# Shaping a nanobody against a DUF4156 protein

The target is a DUF4156 domain-containing protein from Gammaproteobacteria: MQNFRLIFLSLLIWGTFGCNEKPTDIITCNGTVSEGSIWVSISNNNQVTIGSSQFSESLLRSKHRLVKQSCESVIVMIQADKSAKNKVVYDTIQTIKAMGYQVAQ

The starting nanobody, numbered sequentially along its chain: QVQLQESGGGLVQPGGSLRLSCAASGSISSFYQVGWYRQAPGKQREQVATIYRRGSIYYADSVKGRFTISRDNAKNTVYLQMNSLKPEDTAVYYCNAVWEVSDGYYRFSWGQGTQVTVSS

The two are predicted to dock like this:
Amino acid sequence: MQNFRLIFLSLLIWGTFGCNEKPTDIITCNGTVSEGSIWVSISNNNQVTIGSSQFSESLLRSKHRLVKQSCESVIVMIQADKSAKNKVVYDTIQTIKAMGYQVAQ
Amino acid sequence: QVQLQESGGGLVQPGGSLRLSCAASGSISSFYQVGWYRQAPGKQREQVATIYRRGSIYYADSVKGRFTISRDNAKNTVYLQMNSLKPEDTAVYYCNAVWEVSDGYYRFSWGQGTQVTVSS
């Protein structure tokens, strides 16, 4: 009977540790692929991020330069929560367009 | 608007095989890219395999040699053949397509996802 308690605790501990989990914020190229991507997320509370980092033009520019090193083209992908404010989504798209980047929503 | 519907997920033993299908409401030959992502519990969604407009194909290192992406333009369907499945492949698998709506402006769609569970 006491062995069941240990098994239950082991399963809970396993589920709470983060391993090599990394947010996928960019898709780079590797010789046979020429199209890269940068994912920009807009949350239900209107926070704009790239991976786990707050969005900024300087952050996007550095990510774009990194991806462009190996890719012929780069698309910035806007993944907005359905409850995100339309103004935040629009302003984010316009900022990215003004930087001269291709954008998808 | 392009709509995507995944099917073919399920429960399978390690070493088994599954074939996922993604049926599209538009012509897949005109897509900029189409492919598969997966999301395991507590993890971020990751790219698994993608066919790009120029015909090049991406595979994640963890699936190379085991998974094959293909498309059937006549049926507007993209497939993911998954062989030698491992417990680490357990995830919800999502289809994603990107298409151009005007010069330099793109849209994308996600499917609803299909669960793949690999367990003994």

All structures and outcomes here come from computational prediction, and real binding may differ.

## Across the three CDRs

The first variant changes the nanobody's Tyr52 to Lys, Tyr58 to Arg, Asn96 to Trp and Tyr105 to Lys. Tyr52 rests on the target's Val33 and Glu35, while Tyr105 meets its Lys97, Val103 and Gln105. The other two graze its Val33 and Trp39. The result is a large predicted loss, with no reliable pose. Placing lysine beside the target's Lys97 could be repulsive, though any of the substitutions might be responsible.

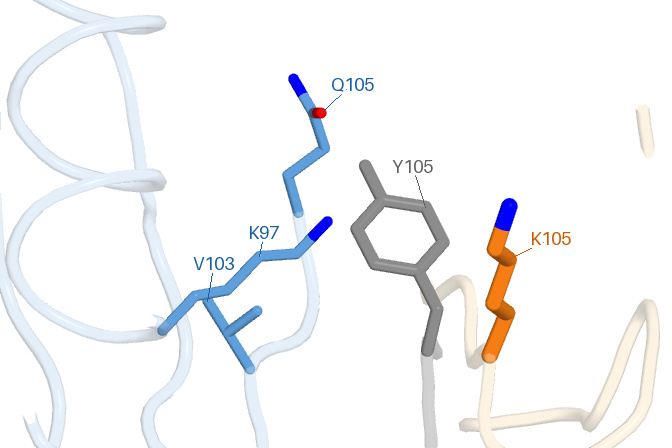
Tyr105 to Lys, overlaid on the earlier pose, with the old side chain gray, the new one orange and the target's Lys97, Val103 and Gln105 blue. These views use one predicted model apiece and draw its polar contacts as dashes; some don't hold up in repeat predictions, and the text doesn't count them.

In CDR1, Tyr32 to Phe removes a hydroxyl that hydrogen-bonds to the target's Ser73, keeping the ring that lies against its Ile75. This brings a predicted loss, and the binding mode becomes uncertain. The hydroxyl may help locate the loop in this particular sequence background.

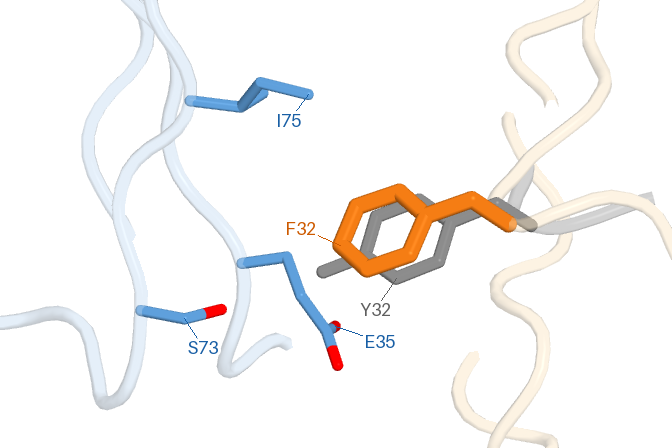
Tyr32 to Phe near the target's Glu35, Ser73 and Ile75.

Val98 to Ile and Arg107 to Ile alter CDR3 residues that only brush the target, the first at Met77 and the second at Ala104 and Gln105. A large predicted loss follows, without a trustworthy pose. Such faint contacts do not explain it.

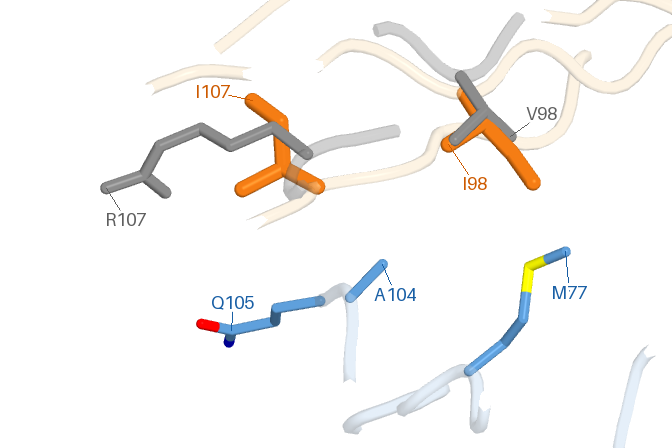
Val98 to Ile and Arg107 to Ile beside the target's Met77, Ala104 and Gln105.

Next come Val34 to Ile, at a CDR1 position with no lasting target contact, and Ser56 to Ala, where CDR2 skims the target from Thr32 to Glu35. The pair gives a predicted gain and becomes the current lead. Ile34 stays out of contact, while Ala56 settles against the target's Val33. A methyl group plausibly suits that nonpolar neighbor, but this variant cannot separate the two effects.

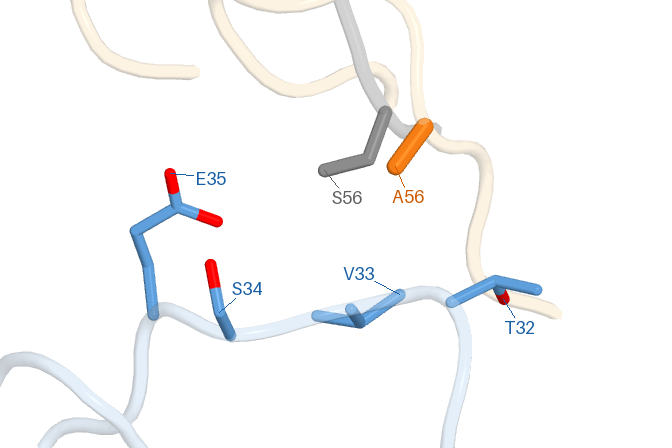
Ser56 to Ala alongside the target's Thr32, Val33, Ser34 and Glu35.

## CDR3 and the target's C-terminal strand

Ala56 to Leu and Tyr58 to Ala, both by the target's Val33, accompany Tyr106 to Lys and Phe108 to Val. Tyr106 covers the target's Ile75, Gln102 and Ala104, and Phe108 fills a patch including its Trp39, Met77 and Ile78. Both also form backbone hydrogen bonds to the target's C-terminal strand. The predicted loss is large, and the complex cannot be placed with confidence. Removing both rings probably strips away much of the hydrophobic core.

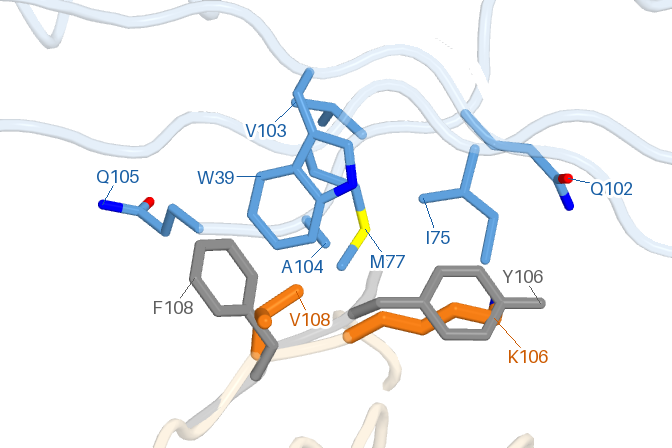
Phe108 to Val and Tyr106 to Lys, overlaid on the earlier pose, near the target's Trp39, Ile75, Met77 and Gln102 to Gln105.

Glu100 to Arg reverses the charge of a CDR3 residue that makes no consistent target contact. It yields a predicted gain and is carried into the current lead. Arg100 does not engage the target either, but the nanobody's Gly104 acquires a backbone hydrogen bond with the target's Val103. The benefit may be indirect, through loop shape or overall charge.

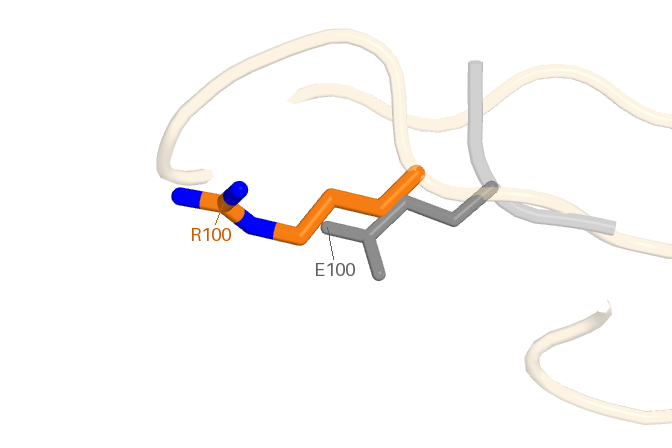
Glu100 to Arg, with no target residue close enough to draw.

Another variant combines Tyr32 to Phe, Tyr52 to Val, Arg53 to Lys and Phe108 to Gly. Tyr32 now touches the target's Glu35 as well as Ser73 and Ile75, Tyr52 and Phe108 retain their patches, and Arg53 has no stable partner. This produces a large predicted loss and no dependable pose. Glycine would leave the surface around the target's Trp39 and Met77 uncovered, a likely contributor.

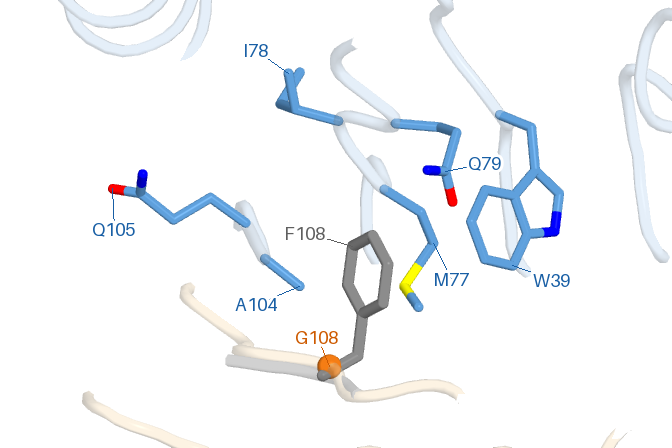
Phe108 to Gly, overlaid on the earlier pose, facing the target's Trp39, Met77, Ile78, Gln79, Ala104 and Gln105.

Tyr32 to Asn, Tyr52 to His, Tyr58 to Arg and Tyr106 to Lys replace tyrosines with more polar residues. Tyr32 and Tyr106 share the target's Ile75, while Tyr52 and, marginally, Tyr58 meet its Val33. The prediction is a large loss, with the docking unresolved. These hydrophobic spots probably need broad, nonpolar cover.

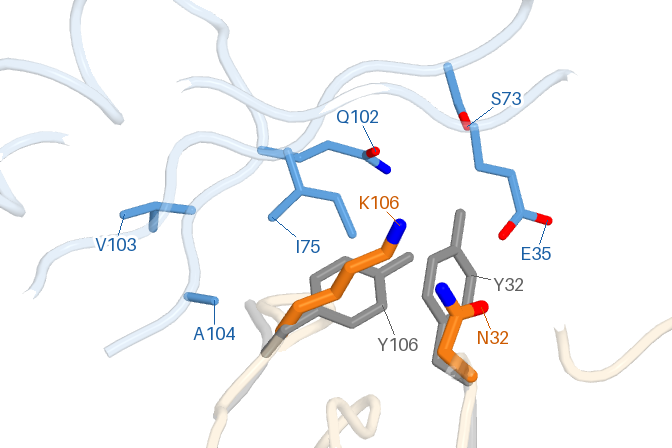
Tyr106 to Lys and Tyr32 to Asn, overlaid on the earlier pose, around the target's Glu35, Ser73, Ile75 and Gln102 to Ala104.

Phe108 to Leu is a single substitution at the ring spanning the target's Trp39, Met77 to Gln79, Ala104 and Gln105. It registers a predicted loss. Leucine keeps the backbone bond and still reaches Trp39, Met77 and Ala104, but gives up Ile78, Gln79 and the packing against Gln105. The nanobody's Arg45 also loses its hydrogen bonding to the target's Thr24, although Val98 and Tyr106 pick up some packing. Hydrophobicity alone seems insufficient without the ring's reach.

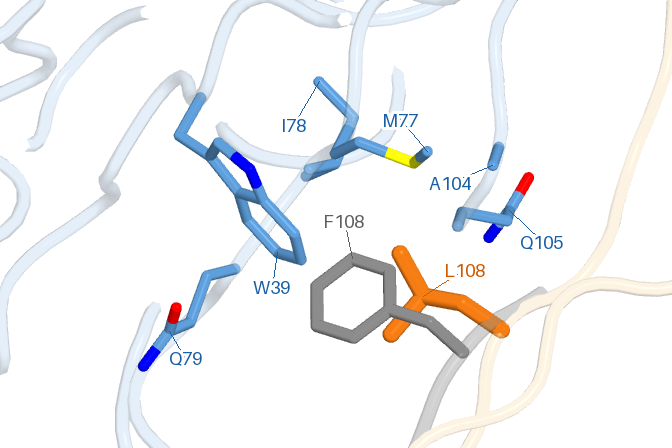
Phe108 to Leu among the target's Trp39, Met77, Ile78, Gln79, Ala104 and Gln105.

Tyr52 to Lys, at the ring over the target's Val33 and Glu35, is paired with Gly104 to Pro, whose glycine backbone bonds to the target's Val103. The variant suffers a large predicted loss and has no well-defined pose. Proline restricts the backbone and lacks an amide hydrogen, so it may disturb strand pairing, while lysine may cover Val33 poorly.

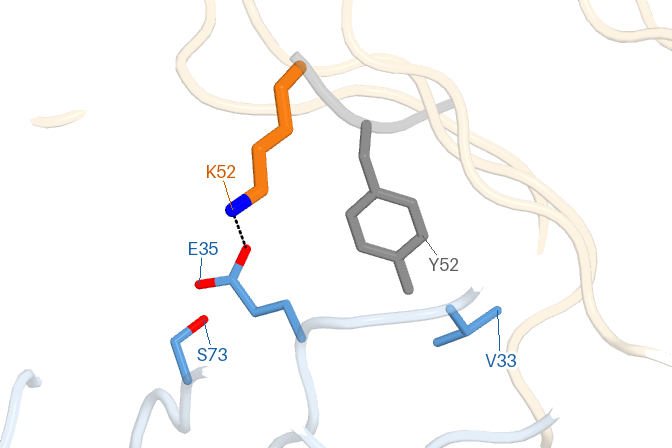
Tyr52 to Lys near the target's Val33, Glu35 and Ser73.

Tyr32 to Phe returns, with Ser102 to Gly, Tyr105 to Asp and Tyr106 to Phe. Ser102 has no regular target contact. Tyr32 bonds to the target's Ser73, Tyr105 lies against its Lys97, Val103 and Gln105, and Tyr106 sits over its Ile75, Gln102 and Ala104. Together they deliver a predicted gain, and all four enter the current lead.

Asp105 trades the tyrosine's contacts for a salt bridge with the target's Lys97. Phe106 adds packing against the target's Val103, and Arg107 now leans on its Gln105. Phe32 keeps its packing without the Ser73 bond, so that hydroxyl is dispensable here. The new charge pair is an attractive explanation, but no substitution can be credited alone.

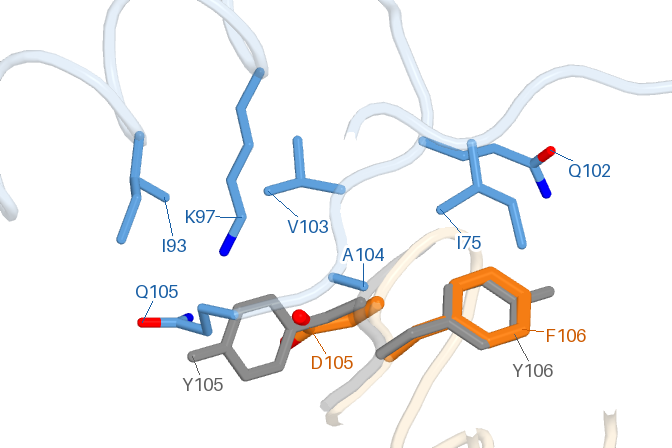
Tyr106 to Phe and Tyr105 to Asp by the target's Ile75, Ile93, Lys97 and Gln102 to Gln105.

Phe106 to Ser takes away the ring lying across the target's Ile75, Gln102, Val103 and Ala104. On its own, this causes a large predicted loss. Serine retains only the packing with Ala104 and the backbone bond to Gln105, and a new salt bridge from the nanobody's Arg45 to the target's Glu21 does not compensate. Since the backbone bond to Val103 also disappears, the ring probably helps hold the strands together.

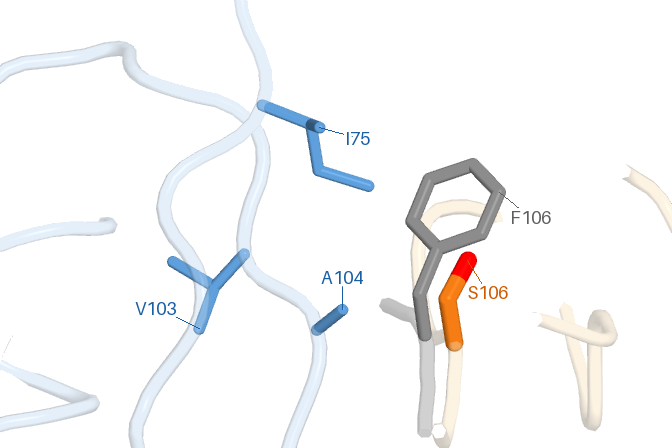
Phe106 to Ser near the target's Ile75, Val103 and Ala104, with the old binder overlaid on the new pose.

## CDR1 and CDR2 alongside the CDR3 edge

Tyr52 to Phe removes a hydroxyl by the target's Val33 and Glu35, while Arg107 to Ala shortens the side chain resting on its Gln105. The outcome is a large predicted loss. Phe52 keeps the same partners, but Ala107 hardly reaches the target and the pose shifts, pulling Gly104 and Phe106 off the target's Val103. Arg107 may brace this edge, though the missing hydroxyl could also matter.

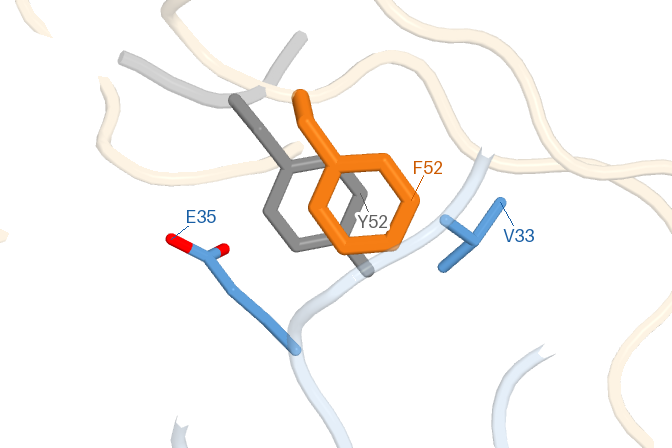
Tyr52 to Phe against the target's Val33 and Glu35.

Phe32 to Leu and Phe106 to Trp resize the rings that share the target's Ile75. They amount to a predicted loss. Leu32 stays on the target's Glu35 but leaves Ile75. Trp106 preserves the strand pairing and exchanges packing against the target's Gln102 for a hydrogen bond. Thinner cover of Ile75 is a plausible cause, although tryptophan's bulk cannot be excluded.

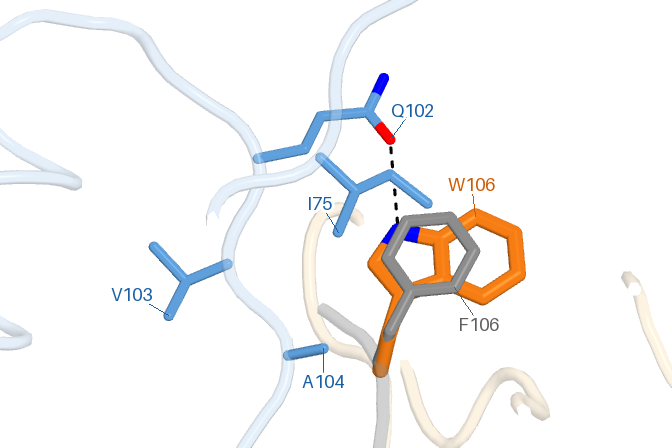
Phe106 to Trp near the target's Ile75 and Gln102 to Ala104, with the old binder overlaid on the new pose.

Phe32 to Leu now joins Tyr52 to Arg, Arg54 to Glu and Gly104 to Asp. Phe32 and Tyr52 flank the target's Glu35, Arg54 forms a salt bridge with its Glu72, and Gly104 bonds to its Val103. A large predicted loss results. Arg52 swaps its packing for a hydrogen bond to the target's Ser34, Leu32 and Asp104 keep only glancing contact, and Glu54 finds no partner. An acid at 54 probably suits this already acidic patch poorly.

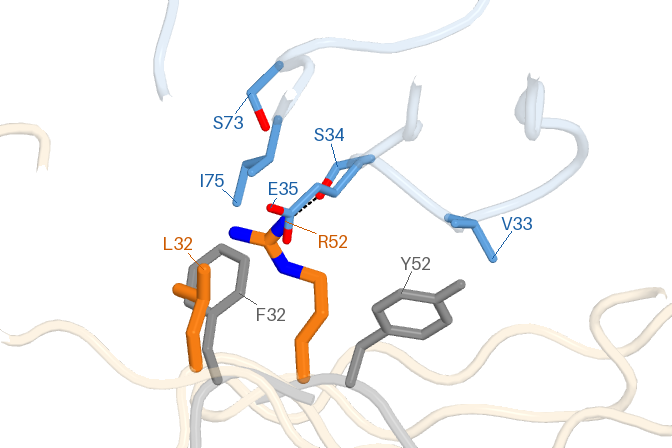
Tyr52 to Arg and Phe32 to Leu around the target's Val33, Ser34, Glu35, Ser73 and Ile75.

Ala56 to Ser restores the starting residue where alanine now only grazes the target's Thr32. The reversal comes out as a predicted loss, even though serine hydrogen-bonds to the Thr32 backbone. Alanine therefore has an advantage of its own in this background, perhaps because that bond does not repay the cost of drawing a hydroxyl out of water.

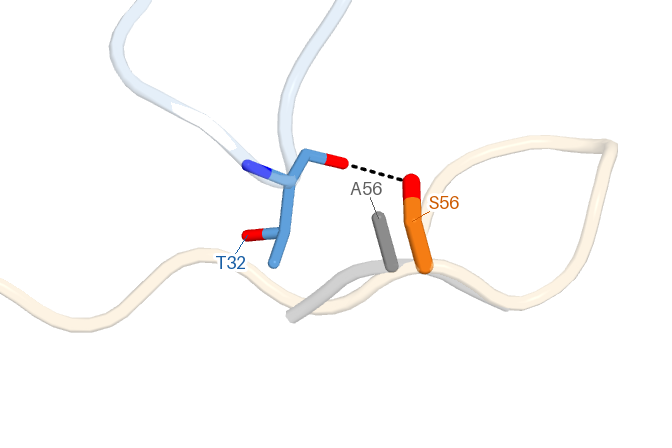
Ala56 to Ser beside the target's Thr32.

Ala56 to Val, by the target's Thr32, comes with Asp105 to Ile, Phe106 to Thr and Arg107 to Gly. These CDR3 residues supply the salt bridge to the target's Lys97, the ring over its Ile75 and Val103, and packing against its Gln105. The set incurs a large predicted loss and yields no credible pose. Shrinking Phe106 was costly by itself, so it likely contributes here.

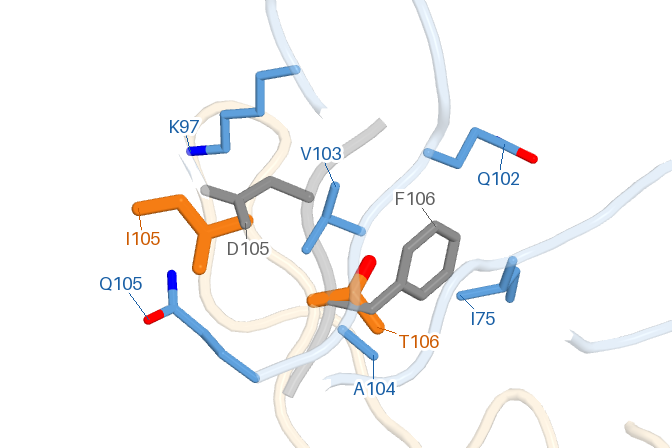
Phe106 to Thr and Asp105 to Ile, overlaid on the earlier pose, near the target's Ile75, Lys97 and Gln102 to Gln105.

## The interface as a whole

The best design carries Tyr32 to Phe, Val34 to Ile, Ser56 to Ala, Glu100 to Arg, Ser102 to Gly, Tyr105 to Asp and Tyr106 to Phe. It shows a large predicted gain over the start, with a confidently modelled interface.

Its sequence is: QVQLQESGGGLVQPGGSLRLSCAASGSISSFFQIGWYRQAPGKQREQVATIYRRGAIYYADSVKGRFTISRDNAKNTVYLQMNSLKPEDTAVYYCNAVWRVGDGDFRFSWGQGTQVTVSS

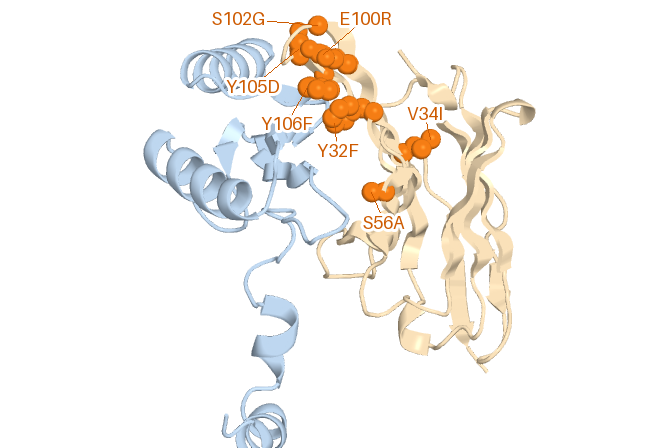
The final complex, with the target pale blue, the binder pale orange and side chains that differ from the start as orange spheres.

The predictions favor a CDR3 that pairs its backbone with the target's Val103 and Gln105, anchored by phenylalanines at 106 and 108. Smaller residues at either position fare worse. Around them, the favored nanobody has Gly104, an acidic 105 facing the target's Lys97, and Arg107 along its Gln105, although these were only varied in combination. Arg100 helps without touching the target.

In the other loops, the predictions favor an aromatic 32 on the target's Ile75, Tyr52 over its Val33 and Glu35, a basic 54 near its Glu72, and alanine over serine at 56. Every variant replacing Tyr52 loses heavily, but always alongside other substitutions. The framework adds untested support, with Tyr37, Gln44, Gln47 and Trp110 contacting the target around Thr24, Ile27, Trp39 and Gln79. Above all, the predictions argue against trading the central rings for small or charged side chains, or assuming that an extra hydrogen bond will make up for lost packing.